# Tuning a nanobody against a DUF3127 domain protein

The target, a DUF3127 domain-containing protein from the PVC group: MASNTYEMTGAVKTIFEPMTFPSGFTKREFLLAMEDDYPQDVKFTCVKERASQLDRVTLGDRVNVAFRVRCREWQGKYFVDLEAFRIDKVEGDGSSIEYEGGGSVEPMDDPTPF

The starting nanobody: QVQLVETGGGLVQAGGSLRLSCAASGNISSFDMIGWYRQAPGKQRELVAAIWGIDMIDYADSVQGRFTISRDNAKNAVYLQMNSLTPEDTAVYFCNAELALPPFGGEIYEYWGQGTQVTVSS

Predicted complex (target, then binder):
């Protein structure tokens, strides 16, 4: 199944405490700082065992997040969830790496000129 | 207010099948969790099957491979298809839903149906 899946790359800014429901359902939220001229924090949700991926992540790590979009309606209000199912560390953190400004050879780090 | 109403219970011979339905008065796609519990006489209520978030599904070990939970957002209903039933499946089955509203970490709301009896004869 590949429909309704999206990806975003950014730096992990905050990892919130997990929330456990009476049923045993667990979810954990985190903030990703977007790689953009106008950086924004984007909130993602990991459910169940997918949240264990956050155990390998340190604040400030650059990651690629694969997610699905869900909109919930409650009493006339709409709430959008970005439900992450894969979180992969990405090489490169904006430090000086020789190829980042040079051309077509691209490590995954990104201090490339924008 | 959300109401959950179960239907589809009844008496069935061992090896048979039943399909339970849970109709909701609220938007079923909005819950963080919706699923089925069961309680046999003298036993604790146990989770049977649940849908978490968008599409994550969980089953109790005792029903894995025999029961299938599904959600139909257009009919605003959740179903439990129960196959290969045994007398140990005899219980009252309850529809249950859970919701946590923003901000994250707020109150968790729980909703329960009245239950439907499933009896499996040997």
């Amino acid at each position: 199944m590949a429909s309704n899946t999206y990806e975003m790359t950014g730096a992990v800014k905050t990892i919130f405490e997990p929330m456990t429901f009476p049923s045993g359902f667990t979810k954990r939220e985190f903030l990703l700082a977007m790689e953009d001229d106008y950086p924004q924090d984007v909130k993602f949700t990991c459910v169940k065992e997918r949240a264990s991926q956050l155990d390998r992540v340190t604040l400030g790590d650059r990651v690629n997040v694969a997610f699905r979009v869900r909109c919930r309606e409650w009493q006339g209000k709409y709430f959008v969830d970005l439900e992450a199912f894969r979180i992969d560390k990405v090489e490169g953190d904006g430090s000086s790496i020789e190829y980042e400004g040079g051309g077509s050879v691209e490590p995954m780090d990104d201090p490339t000129p924008f | 207010q959300v109401q959950l109403v179960e239907t589809g219970g009844g008496l069935v011979q061992a090896g048979g099948s039943l399909r339970l339905s849970c109709a909701a008065s609220g938007n079923i796609s909005s819950f963080d969790m919706i699923g089925w519990y069961r309680q046999a006489p003298g036993k604790q209520r146990e989770l049977v099957a649940a849908i978490w978030g968008i599409d994550m599904i969980d089953y109790a070990d005792s029903v894995q491979g025999r029961f299938t939970i599904s959600r139909d957002n257009a009919k605003n209903a959740v179903y439990l298809q129960m196959n290969s039933l045994t007398p140990e499946d005899t219980a009252v089955y309850f529809c249950n839903a859970e919701l946590a509203l923003p901000p994250f970490g707020g109150e968790i709301y729980e909703y329960w149906g009245q239950g439907t009896q499933v009896t499996v004869s040997s």

The site is mostly strand surface, mixing the target's aromatic Phe21, Phe25, Trp74 and Phe79 with its basic Lys27, Lys48, Arg68, Arg70 and Arg72. All structures and effects here are computed, not measured. Numbering runs sequentially along each chain, without an antibody scheme. Mutations are always in the binder, and each mutant is compared with the parent, the best design so far.

## The surface around Phe25 and Lys48

For F31W/D58Q/Y111R, the predicted call on binding is neutral. Trp31 keeps the backbone hydrogen bond to target Arg70 and reaches Trp74, which Arg111 no longer touches. Gln58 trades a salt bridge with target Lys48 for a hydrogen bond. Gains and losses may cancel, and the parent stays.

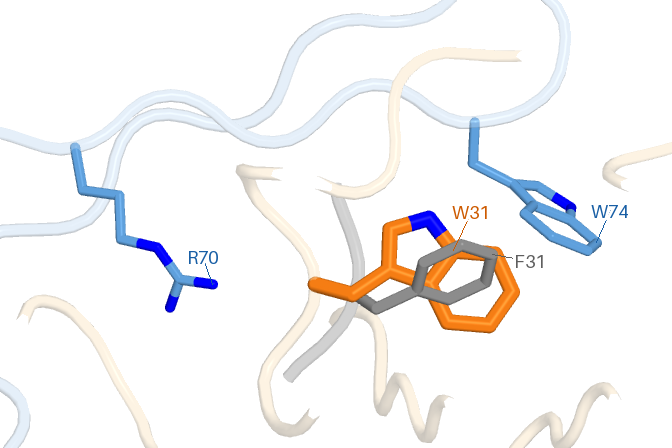
F31W beside target Arg70 and Trp74, with the old side chain gray, the new one orange and target residues blue. These views use one predicted model apiece and draw its polar contacts as dashes; only those that persist from model to model count as bonds in the text.

Between the parent and M56L, the better predicted binder is the mutant, which becomes the parent. Met56 in CDR2 lies along target residues Val47 to Arg50, while leucine touches only Lys48 and Arg50. Binder Asp32 also gains a salt bridge to Arg70. The less flexible leucine may cost less to hold in place.

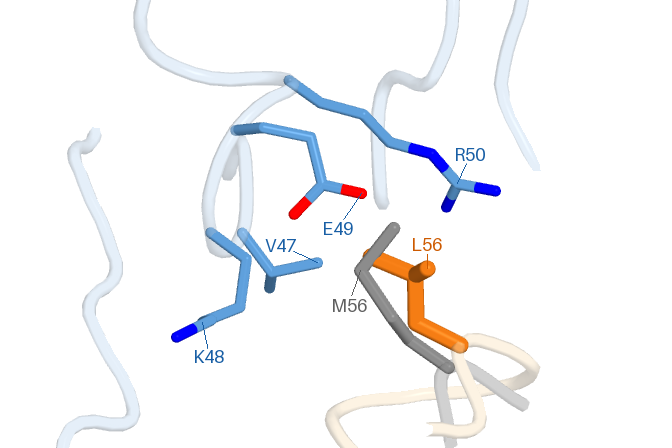
M56L with target Val47, Lys48, Glu49 and Arg50.

The verdict on M33A is improved predicted binding, and it is kept. This CDR1 position gives up target Ser23 but holds Phe25, while binder Ile54 and Leu56 pick up Val69 and Val47. A smaller side chain perhaps lets CDR2 settle closer.

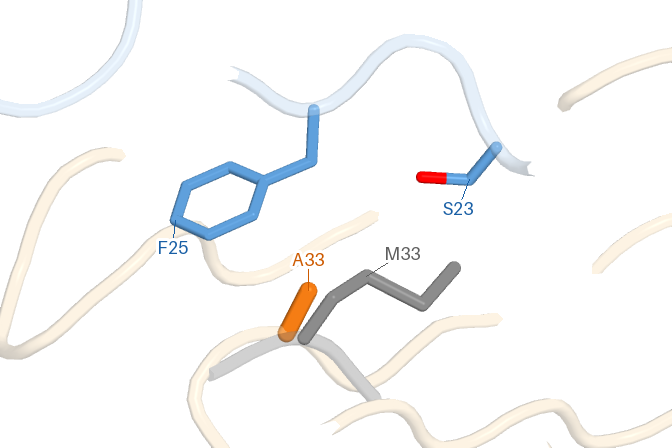
M33A with target Ser23 and Phe25.

W52F is modelled as neutral and is not adopted. Both rings pack against target Phe25 and Lys48, so this CDR2 position seems not to need tryptophan's full bulk.

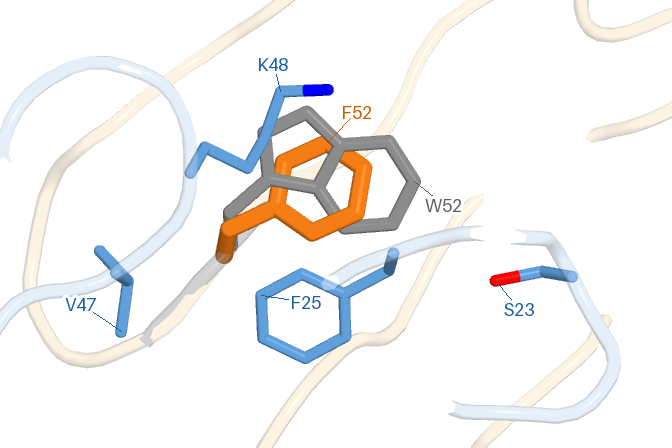
W52F with target Ser23, Phe25, Val47 and Lys48.

For F31Q/A33V/P102Y, the computed call is strongly unfavorable. Gln31 still touches target Arg70 but loses the backbone hydrogen bond. Val33 reaches Phe21 as binder Asp32 loses it, and Tyr102 stays on target Phe79. CDR1 may be displaced, though no single mutation can be blamed.

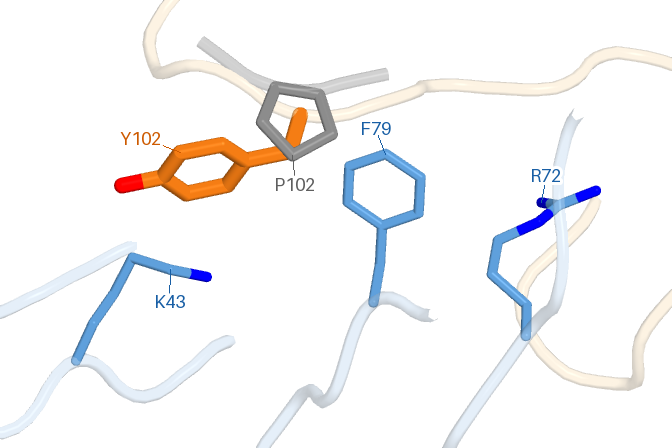
P102Y with target Lys43, Arg72 and Phe79.

Of the parent and W52Y/L101P, the mutant is expected to bind better, and both mutations carry forward. Tyr52 keeps target Phe25 and Lys48, and binder Asp58 regains its salt bridge to Lys48. Pro101 retains target Trp74 but releases Phe79. Proline may stiffen CDR3, but the credit belongs to the pair.

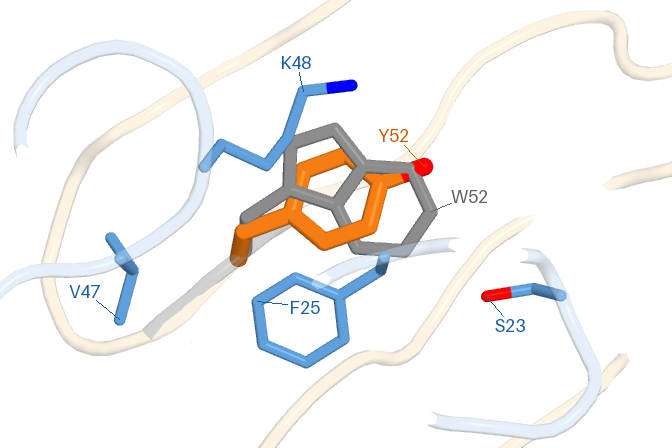
W52Y with target Ser23, Phe25, Val47 and Lys48.

## The Arg70 to Trp74 strand and its neighbors

The verdict on D58E/L99I is unchanged predicted binding, so the parent stands. Glu58 preserves the salt bridge to target Lys48, and Ile99 packs on Trp74 as leucine does. Both swaps conserve the chemistry.

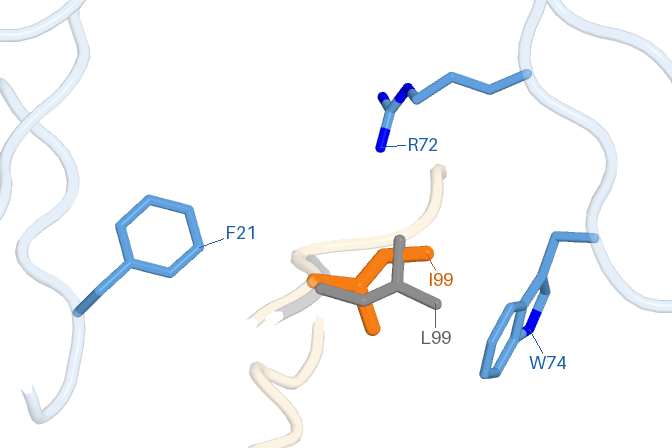
L99I with target Phe21, Arg72 and Trp74.

G53W/A100S/P102M is predicted to be very unfavorable. Gly53 only grazes the target, whereas tryptophan presses on Phe25, Thr45, Val47, Arg70, Asp81 and Glu83. Ser100 keeps alanine's contacts, and Met102 leaves target Phe79. Binder Phe31 and Asp32 lose their bonds to Arg70, suggesting that the large ring wedges in at the expense of polar contacts.

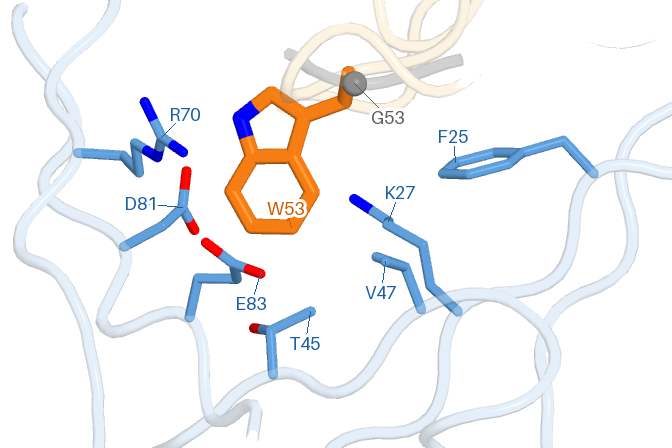
G53W, with the old binder laid onto the new pose, among target Phe25, Lys27, Thr45, Val47, Arg70, Asp81 and Glu83.

For L99N/I108M/Y109R, the modelled call is unfavorable. Asn99 swaps packing on target Trp74 for a hydrogen bond to Arg72, and Arg109 also leaves Trp74. Met108 shifts from target Pro22 to Thr20. Removing two greasy partners of the tryptophan is a plausible cost.

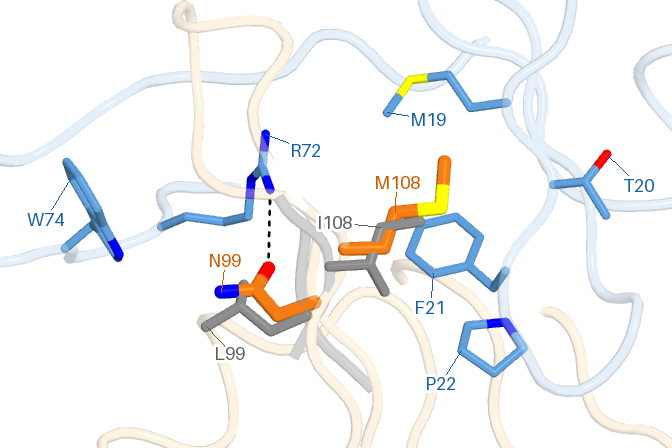
I108M and L99N with target Met19, Thr20, Phe21, Pro22, Arg72 and Trp74.

Between the parent and Y52S/D58S/I108L, predictions favor the parent by far. Both serines touch target Phe25, but neither holds Lys48. Leu108 drops target Met19, and binder Asp32 loses Phe25 and Arg70. Lys48 probably misses having both a ring and a charge beside it.

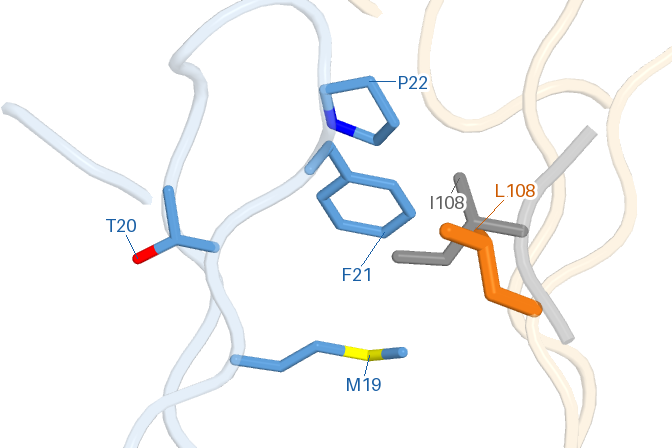
I108L with target Met19, Thr20, Phe21 and Pro22.

## The patch around Phe21 and Lys27

The verdict on I28V is no change in predicted binding, and it is left out. Neither side chain at this CDR1 position makes lasting contact with the target.

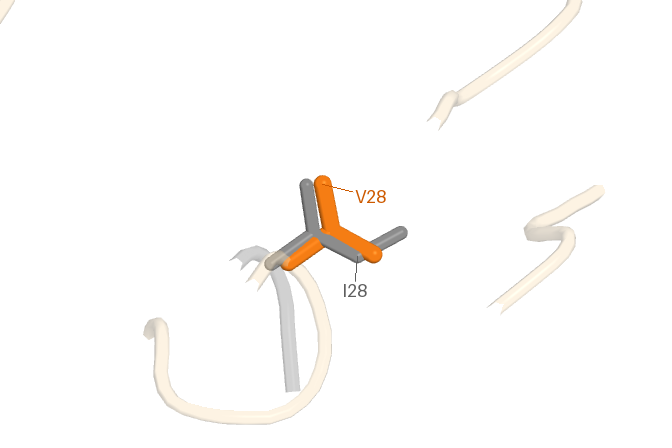
I28V, with no target residue close enough to draw.

D32I/E110M is computed to be highly unfavorable. Asp32 forms salt bridges with target Lys27, Arg70 and Arg72. Isoleucine keeps the packing on Phe21 and Phe25 and adds Val47, but cannot pair with those charges. Met110 adds target Ser23 to its Pro22 contact. The lost salt bridges are the likelier cause.

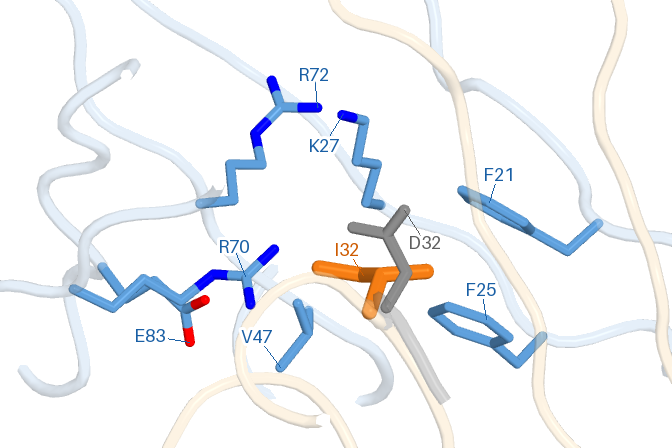
D32I with target Phe21, Phe25, Lys27, Val47, Arg70, Arg72 and Glu83.

For A100D/F104G/E110D, the predicted call is favorable, and this mutant becomes the parent. Asp100 keeps alanine's packing on target Met19 and Phe21 and its backbone bond to Arg72, while adding a salt bridge to Lys27. Gly104 gives up target Met19, Lys27 and Glu29, and Asp110 stays on Pro22. An acid may suit Lys27 better than the phenyl ring does, though these mutations are not separated.

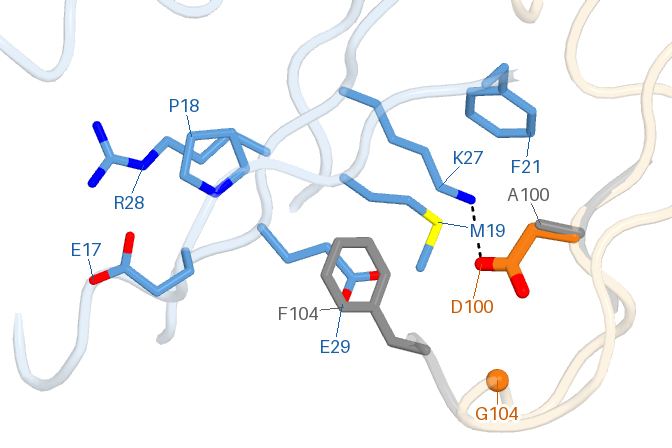
A100D and F104G with target Glu17, Pro18, Met19, Phe21, Lys27, Arg28 and Glu29.

Of the parent and A33V/D100A/D110N, the parent is the better predicted binder. Ala100 loses the bridge to target Lys27, while Val33 and Asn110 keep Phe25 and Pro22. That fits a role for the charge at 100, but binder Asp32 also loses Phe25, possibly crowded by the valine.

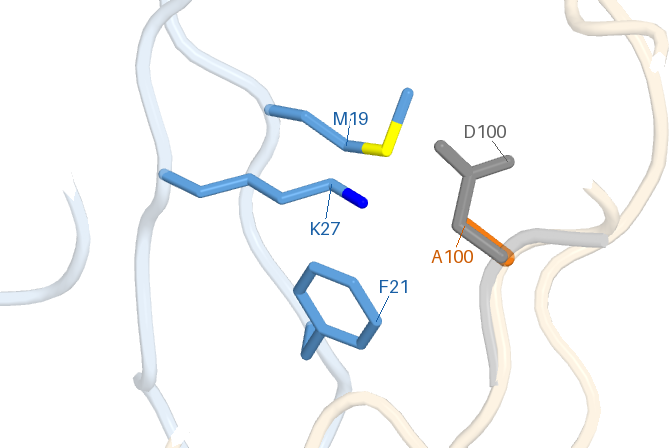
D100A with target Met19, Phe21 and Lys27.

## The basic side chains across the site

The verdict on D58V is reduced predicted binding. Valine packs against target Lys48 but cannot form aspartate's salt bridge. Since glutamate and glutamine appear in neutral mutants, a polar group able to reach the lysine may be what counts.

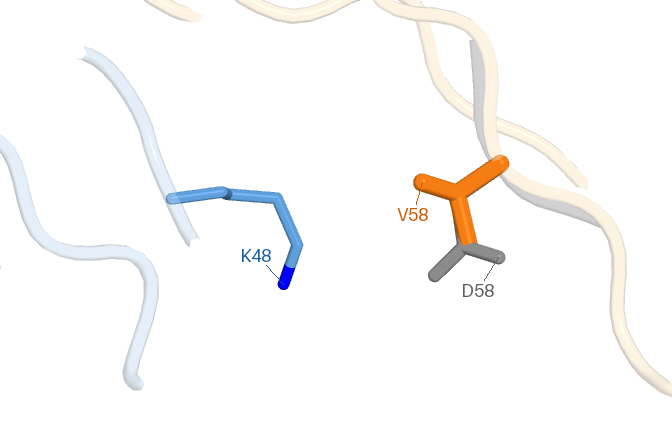
D58V with target Lys48.

D32S is modelled as strongly unfavorable. Serine still packs on target Phe21 and Phe25, but a hydrogen bond to Lys27 replaces the salt bridges to Lys27, Arg70 and Arg72. Binder Asp100 picks up a bridge to Arg72, apparently too little to compensate. This single mutation points to the negative charge at 32 as central.

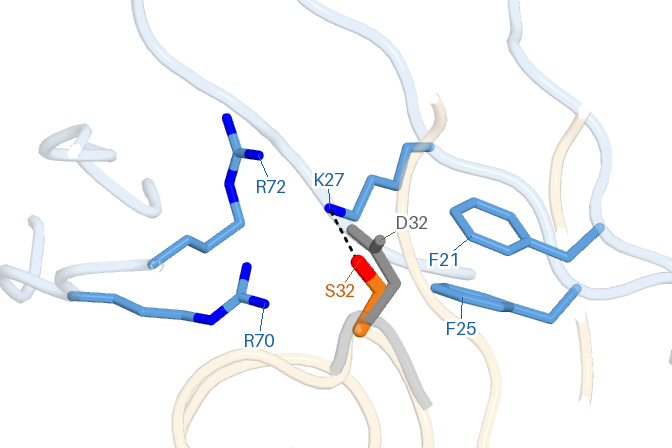
D32S with target Phe21, Phe25, Lys27, Arg70 and Arg72.

## What the target wants

The best design carries M33A/W52Y/M56L/A100D/L101P/F104G/E110D and is predicted to bind far better than the starting nanobody, with a confidently modelled interface.

Its sequence: QVQLVETGGGLVQAGGSLRLSCAASGNISSFDAIGWYRQAPGKQRELVAAIYGIDLIDYADSVQGRFTISRDNAKNAVYLQMNSLTPEDTAVYFCNAELDPPPGGGEIYDYWGQGTQVTVSS

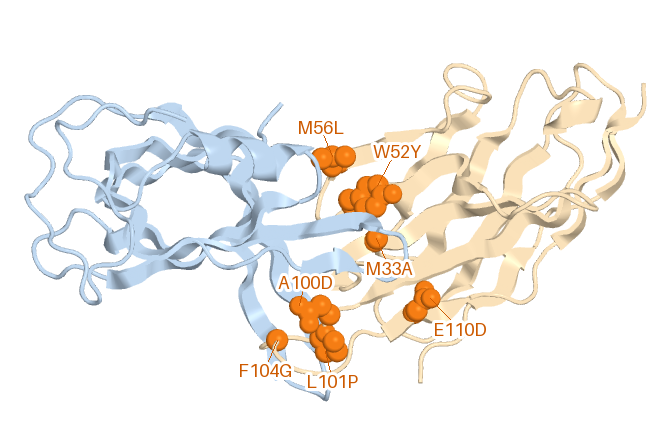
The final complex, target pale blue and binder pale orange, with side chains that differ from the start as orange spheres.

Above all, the predictions favor acids facing the target's basic residues. Binder Asp32 serves Lys27, Arg70 and Arg72, and Asp58, or a similar polar residue, serves Lys48. Asp100 probably helps at Lys27. Binder Asp55 pairs with Arg50 and Arg68, and Glu98 hydrogen bonds to Ser23, though neither is varied here.

Around these charges, they favor a small alanine at 33 and an aromatic ring at 52 against target Phe25, leucine at 56, and hydrophobic CDR3 residues at 99, 101, 102 and 109 around target Trp74. They argue against removing the charge at 32 or putting valine at 58. Less certainly, since the evidence comes from combined mutations, they disfavor bulk at 53 and changes that break CDR1's backbone bonds to target Arg70. Extra contacts alone do not make a better predicted binder.